# Editing a nanobody against a bacterial ABM domain-containing protein

The target is a bacterial ABM domain-containing protein: MIARMWRGIATQERANEYVKHLQHSVFPELRQIDGFKGVYLLRRNSSEDIEFLVLTLWESMDAIRKFAGENPEVAVVAPTARALFREYDAEVKHFEIVLNL

The starting nanobody, numbered sequentially along its chain: QVQLQESGGGLVQAGGSLRLSCAAAGRTLSTYNMGWFRQAPGKEREFVGTMLRDTGSTYYADSVKGRFIISRDNAKNTVYLQMNSLKPEDTAVYYCAAYKDLSPGVDGPIYWGQGTQVTVSS

Folding the sequences together gives this model.
């Protein structure tokens, strides 16, 4: 099982709108993708901003490639991320899940 | 698949106003996030603003905030960009975009219009 990790920094004002957008528009469709196993949306304060870590769980790298294409490490930032985030990762990191307790 | 066509571009004097339209065929726009982008000669395409599909919330680049307004008419399947207090630096080809973001770091397909020229003279 694979964890796919992406990170961004939002202002306090934009942070709540981002959570609402993900909850109402993004996660419902994401849950329907074959090979999707779950998501953790993590938040912490970083200076005066809010750091988000989006951790999605997938059955395999093959499942990710079918949905993210041949270069799954390259983050292709949607216009909503450009609108809501001050900073965000240009690359996505993938991790093998070796333990899940 | 969404086919988008922009209209309403043209020549306008600085300080003037112009309204761009983006009409769709094939699919209902209300199920998409809608965006406006622009590209000046010799520059990369830059973000102007977006309207989120569920809430209708709008977000703008700092360079246009307070001057540009995105609105939507679901009955006409059309999205608008009202451009007020236009400046020569707003001169560009303006593109409408329809997209669905699946997750940060994951590109959904972006459907682009063909563009409409806006020229702001001093």

All structures and binding effects described here are predicted by computation, and none has been measured.

## Design 1: Asp100, Ile104 and Trp105

The nanobody's CDR3 loop takes aspartate in place of Lys100, isoleucine in place of Pro104 and tryptophan in place of Gly105. The modelled interaction gets weaker, and the starting nanobody remains the reference, the best design so far.

In the reference, Lys100 forms a salt bridge with target Glu29, and Pro104 rests against target Trp6, Tyr18, Leu22 and Val54. The edited nanobody has no reliable pose, so charge repulsion and crowding are only possible explanations.

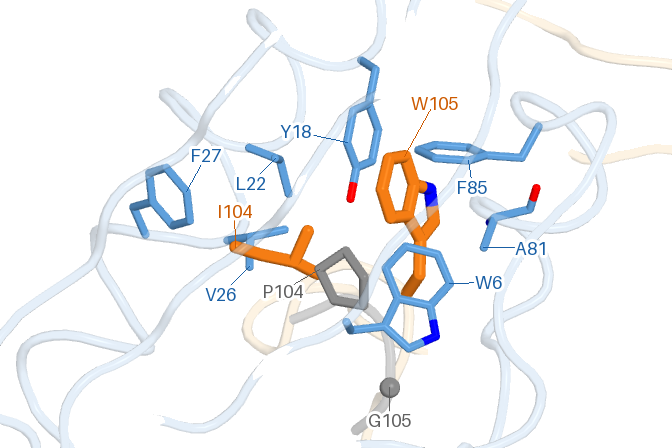
Tryptophan in place of Gly105 and isoleucine in place of Pro104, overlaid on the reference pose near target Trp6, Tyr18 and Leu22, with old side chains gray, new ones orange and target residues blue. In every panel, a dashed line is a polar contact in that particular model; the text goes by what most predictions agree on, which may be fewer bonds.

## Design 2: Trp59, Arg102 and Lys109

With tryptophan in place of Tyr59 in CDR2, and arginine in place of Leu102 and lysine in place of Pro109 in CDR3, the modelled interaction gets stronger. This design becomes the reference.

Tyr59 lies against target Arg14, Glu17, Ala83 and Leu84. The broader tryptophan ring covers target Glu17, Thr80 and Ala83 and preserves a hydrogen bond to Glu17. Arg102 touches target Phe67, as leucine does, but also donates a hydrogen bond to its backbone. Neither residue at binder position 109 makes a lasting contact. The first two edits are thus the likelier contributors, although neither is tested alone.

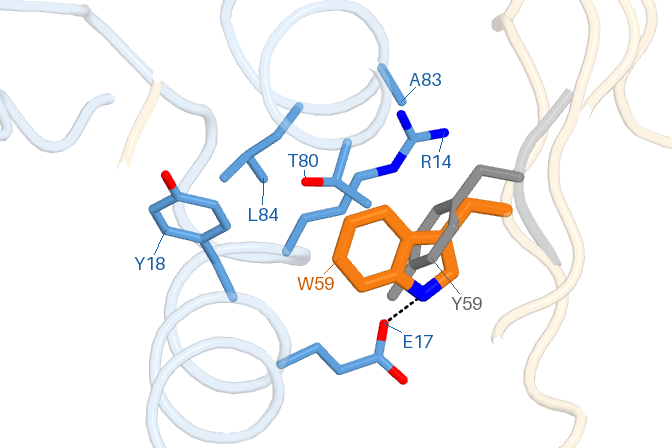
Tryptophan in place of Tyr59, with target Arg14, Glu17, Thr80, Ala83 and Leu84.

## Design 3: Ile107 and Arg108

Isoleucine in place of Asp107 and arginine in place of Gly108, both in CDR3, make the modelled interaction much stronger. Both are carried into the new reference.

Asp107 forms a salt bridge with target Arg4 and touches target Phe67. Isoleucine trades these for nonpolar contact with target Val76 and Ala78, keeping the main-chain hydrogen bond to Val76. Where Gly108 only grazes the target, arginine reaches the backbone of target Lys66 and Phe67 with hydrogen bonds. Together these gains appear to outweigh polar contacts lost elsewhere by binder Trp59, Lys100 and Arg102.

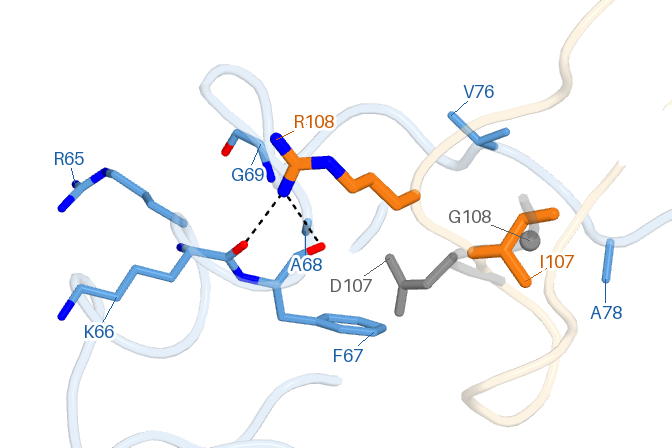
Isoleucine in place of Asp107 and arginine in place of Gly108, with target Lys66, Phe67, Val76 and Ala78.

## Design 4: Glu101

A single CDR3 edit, glutamate in place of Asp101, strengthens the modelled interaction, and the design takes over as the reference.

Both acids hydrogen-bond to target His21 and Thr80 and touch target Val26. Glutamate, longer by one methylene, also fits against target His21 and Ala78. The extra length probably fills the site better while preserving its polar partners, even though a few contacts lapse, including the bond from binder Arg108 to target Phe67.

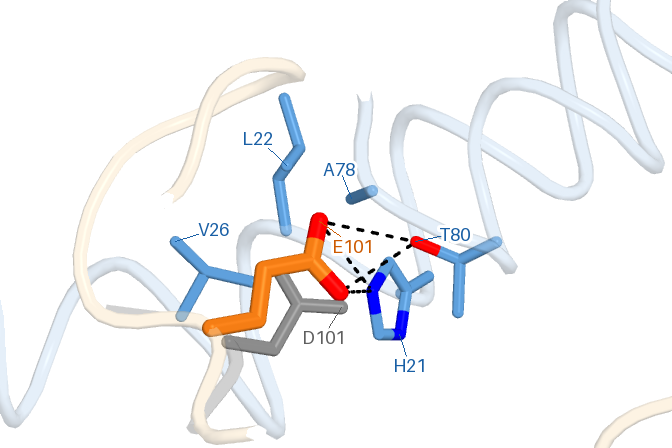
Glutamate in place of Asp101, among target His21, Val26, Ala78 and Thr80.

## Design 5: Met102, Tyr107 and Gln108

CDR3 receives methionine in place of Arg102, tyrosine in place of Ile107 and glutamine in place of Arg108. The modelled interaction becomes much weaker, so the reference stands.

Methionine retains the contact with target Ile33, and tyrosine extends the packing at position 107 to target Val77 and Pro79. Glutamine, however, loses arginine's hydrogen bond to the backbone of target Lys66, while binder Pro104 and Val106 part from target Leu30 and Val92, respectively. The missing bond or a loop displaced by the larger ring could be responsible.

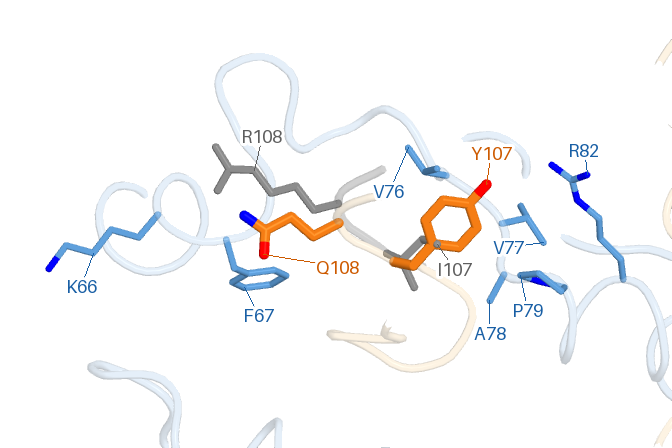
Tyrosine in place of Ile107 and glutamine in place of Arg108, near target Lys66, Phe67 and Val76 to Pro79.

## Design 6: Ser54, Ala99 and Val107

Serine in place of Asp54 in CDR2 joins alanine in place of Tyr99 and valine in place of Ile107 in CDR3. The result is a far weaker modelled interaction, and the edits are dropped.

Serine touches target Ser25 without aspartate's hydrogen bond. Alanine scarcely reaches target Pro79, against which the tyrosine rests. Since valine keeps the same partners as isoleucine, the lost ring and hydrogen bond are the more evident suspects.

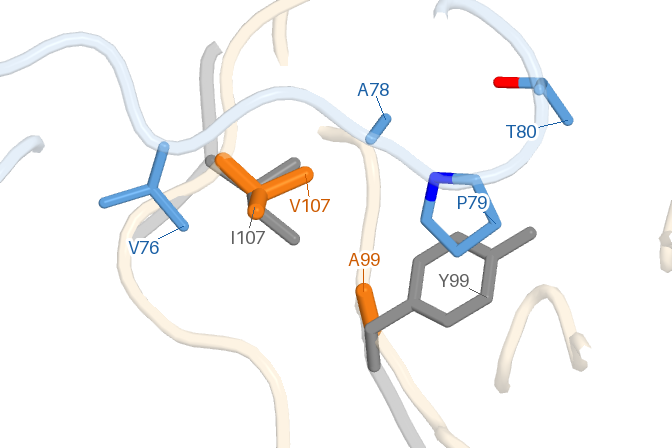
Valine in place of Ile107 and alanine in place of Tyr99, beside target Val76, Ala78, Pro79 and Thr80.

## Design 7: Arg99, His101 and Lys108

With arginine in place of Tyr99, histidine in place of Glu101 and lysine in place of Arg108, the modelled interaction weakens sharply. The reference is kept.

These CDR3 edits put at risk the packing against target Pro79 and the hydrogen bonds to target His21, Thr80 and Lys66. No dependable pose emerges, so the new contacts cannot explain the result.

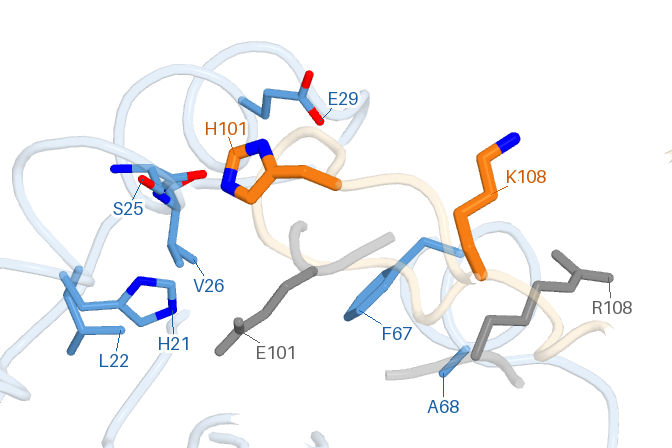
Histidine in place of Glu101 and lysine in place of Arg108, overlaid on the reference pose near target His21, Val26 and Phe67.

## Design 8: Met99 and Leu104

Methionine in place of Tyr99 and leucine in place of Pro104 leave the modelled interaction much weaker, and neither CDR3 edit is retained.

In the reference, Tyr99 meets target Pro79, and Pro104 nestles among target Leu22, Val26, Phe27, Leu30 and Val54. Both replacements are hydrophobic, which suggests that ring shape or proline's hold on the backbone also matters. The new pose is too uncertain to confirm this.

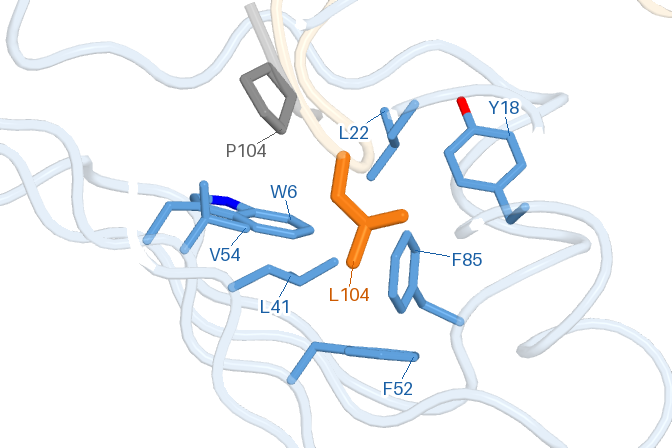
Leucine in place of Pro104, with target Trp6, Tyr18, Leu22 and Val54.

## Design 9: Thr105

Threonine in place of Gly105 in CDR3 greatly weakens the modelled interaction, so the reference keeps its glycine.

The glycine backbone hydrogen-bonds to target Tyr18 and to the main chain of target Ala78. Threonine instead bonds to target Arg4 and the Val76 main chain, and leans on target Trp6, Ala75 and Val92, the reference partners of binder Val106. The branched side chain seems to push the loop out of register, and its new contacts do not appear to compensate.

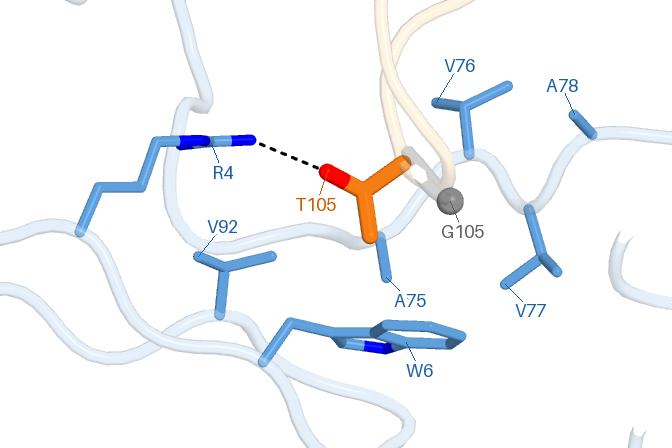
Threonine in place of Gly105, near target Arg4, Trp6, Val76, Ala78 and Val92.

## Design 10: Leu50 and Ser52

In CDR2, leucine in place of Thr50 and serine in place of Leu52 give a much weaker modelled interaction. The reference is unchanged.

Leu50 meets target Pro79 and Thr80 just as threonine does, while Ser52 exchanges packing against target His21 for a hydrogen bond to target Ser25. In the binder framework, Phe37 and Phe47 both lose target Arg82, and Phe47 also loses target Pro79. The new polar contact may be poor payment for this much packing.

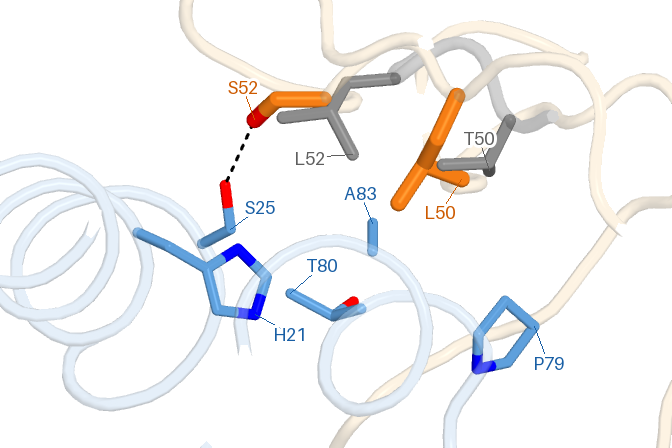
Leucine in place of Thr50 and serine in place of Leu52, with target His21, Ser25, Pro79 and Thr80.

## Design 11: Val99

When CDR3 carries valine in place of Tyr99, the modelled interaction gets much weaker. The edit is set aside.

Valine touches target Thr80 instead of Pro79, and the nanobody shifts. Binder Phe37 and Phe47 leave target Arg82, while salt bridges form from binder Lys65 to target Glu13 and from binder Lys100 to target Glu29. This lone edit suggests that the flat tyrosine ring, lying against the proline, helps seat the whole binder.

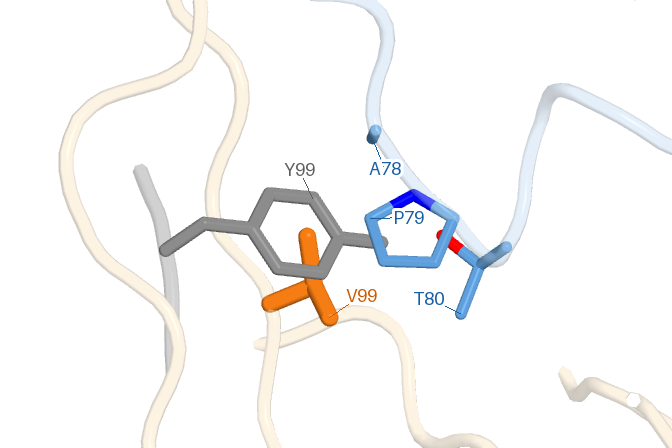
Valine in place of Tyr99, beside target Ala78, Pro79 and Thr80.

## Design 12: Gly101, Asn104 and Phe106

This design has glycine in place of Glu101, asparagine in place of Pro104 and phenylalanine in place of Val106. Its modelled interaction is far weaker, and the reference stays.

No pose can be assigned with confidence, so any cause is conjecture. Glycine removes the carboxylate that bonds to target His21 and Thr80, asparagine brings a polar amide to a hydrophobic patch, and phenylalanine may overfill valine's site by target Trp6, Ala75 and Val92.

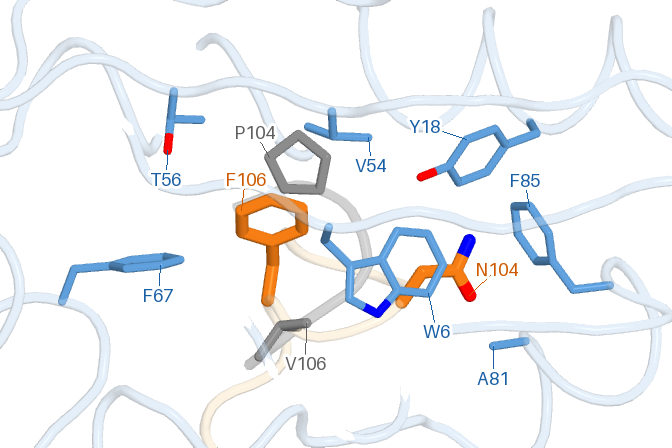
Phenylalanine in place of Val106 and asparagine in place of Pro104, with target Trp6, Tyr18, Val54 and Phe67.

## Design 13: His99, Ala105 and Asp107

Histidine in place of Tyr99, alanine in place of Gly105 and aspartate in place of Ile107 together weaken the modelled interaction greatly. None is carried forward.

Histidine still meets target Pro79, and alanine keeps glycine's backbone hydrogen bonds while touching target Trp6. Aspartate holds the main-chain bond to target Val76 but gives up isoleucine's packing there and at target Ala78. That nonpolar loss is a plausible cause, though the other edits may share in it.

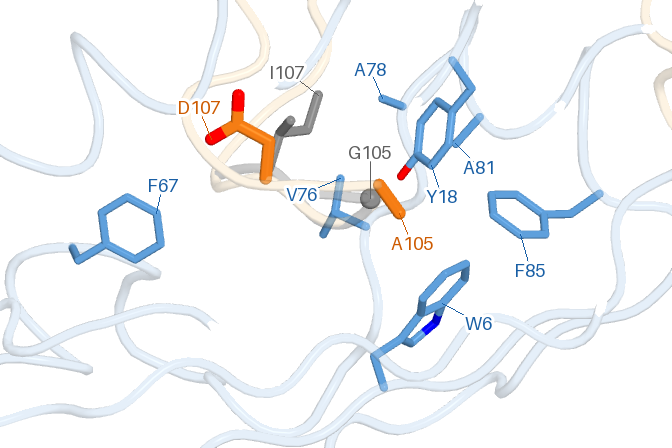
Alanine in place of Gly105 and aspartate in place of Ile107, near target Trp6, Tyr18, Val76 and Ala78.

## Design 14: Tyr52 and Ala108

With tyrosine in place of Leu52 in CDR2 and alanine in place of Arg108 in CDR3, the modelled interaction is much weaker. The reference holds.

Alanine cannot supply arginine's hydrogen bond to the backbone of target Lys66, and tyrosine adds bulk where leucine meets target His21. The prediction settles on no trustworthy pose, leaving the cause unresolved.

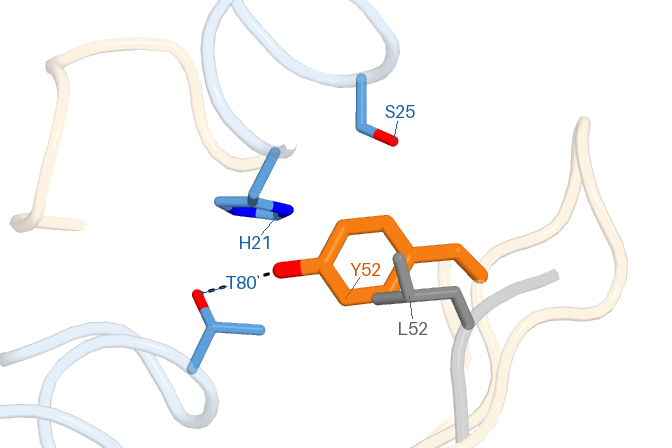
Tyrosine in place of Leu52, with target His21, Ser25 and Thr80.

## Design 15: Asp106

Aspartate in place of Val106 in CDR3 makes the modelled interaction far weaker, and valine stays in the reference.

Valine sits against the nonpolar side chains of target Trp6, Ala75 and Val92. Aspartate is similar in size but charged, so the cost of stripping water from it is a likely explanation, although no reliable pose is available to show its contacts.

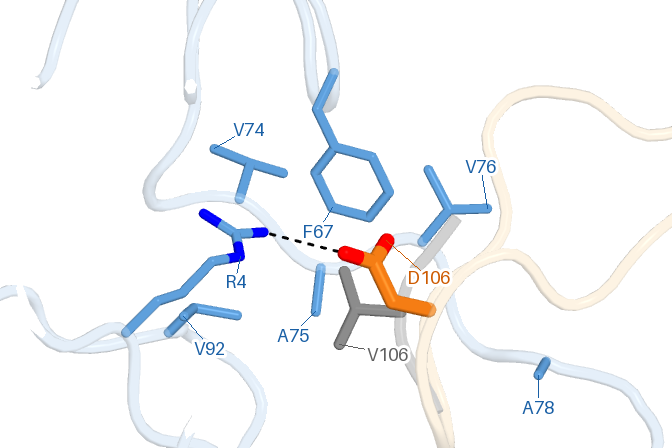
Aspartate in place of Val106, near target Arg4, Ala75, Val76 and Val92.

## Design 16: Tyr52, Met106 and Gln108

The binder takes tyrosine in place of Leu52, methionine in place of Val106 and glutamine in place of Arg108. The modelled interaction gets much weaker, and the reference is retained.

Tyrosine adds hydrogen bonds to target His21 and Thr80, and methionine keeps valine's partners. Glutamine loses the bond to target Lys66. In addition, binder Trp59 leaves target His21, and binder Phe37 and Phe47 leave target Arg82. These losses may outweigh the new bonds, but no single edit can be blamed.

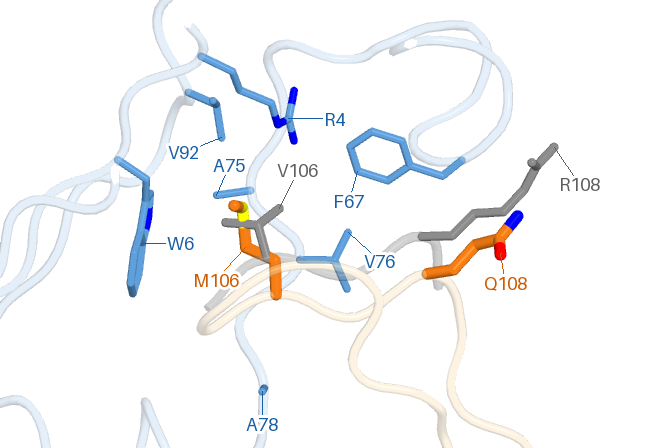
Methionine in place of Val106 and glutamine in place of Arg108, with target Trp6, Phe67, Ala75, Val76 and Val92.

## The final design

Design 4 is the best overall, with a confidently predicted interface and a modelled interaction much stronger than that of the starting nanobody. It carries Trp59, Glu101, Arg102, Ile107, Arg108 and Lys109.

Its sequence: QVQLQESGGGLVQAGGSLRLSCAAAGRTLSTYNMGWFRQAPGKEREFVGTMLRDTGSTWYADSVKGRFIISRDNAKNTVYLQMNSLKPEDTAVYYCAAYKERSPGVIRKIYWGQGTQVTVSS

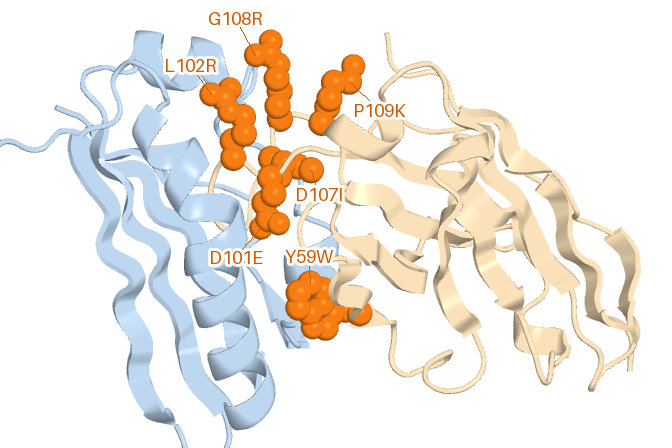
The whole final complex, with the target pale blue, the binder pale orange and side chains that differ from the start as orange spheres.

## What the target wants from a binder

The predictions favor a CDR3 that fits closely against the target's nonpolar surface and is held by hydrogen bonds. Single edits give the clearest evidence. They support tyrosine at binder position 99 against target Pro79, glutamate at 101 reaching target His21 and Thr80, glycine at 105 bonding through its backbone, and a nonpolar residue such as valine at 106.

Combined edits give less direct support to binder Pro104 in the hydrophobic patch around target Leu22 and Phe27, Ile107 along target Val76 and Ala78, and Arg108 as a long donor to the backbone of target Lys66. Outside CDR3, the favored pose sets binder Leu52 and Trp59 against target His21, and framework Phe37 and Phe47 against target Pro79 and Arg82.

The predictions disfavor losing the tyrosine at binder position 99, adding a side chain at 105 or placing a negative charge at 106. Every design that replaces Pro104 or Arg108 also has a weaker modelled interaction, always alongside other edits. New hydrogen bonds and salt bridges bring no predicted net gain in designs where the framework packing comes loose.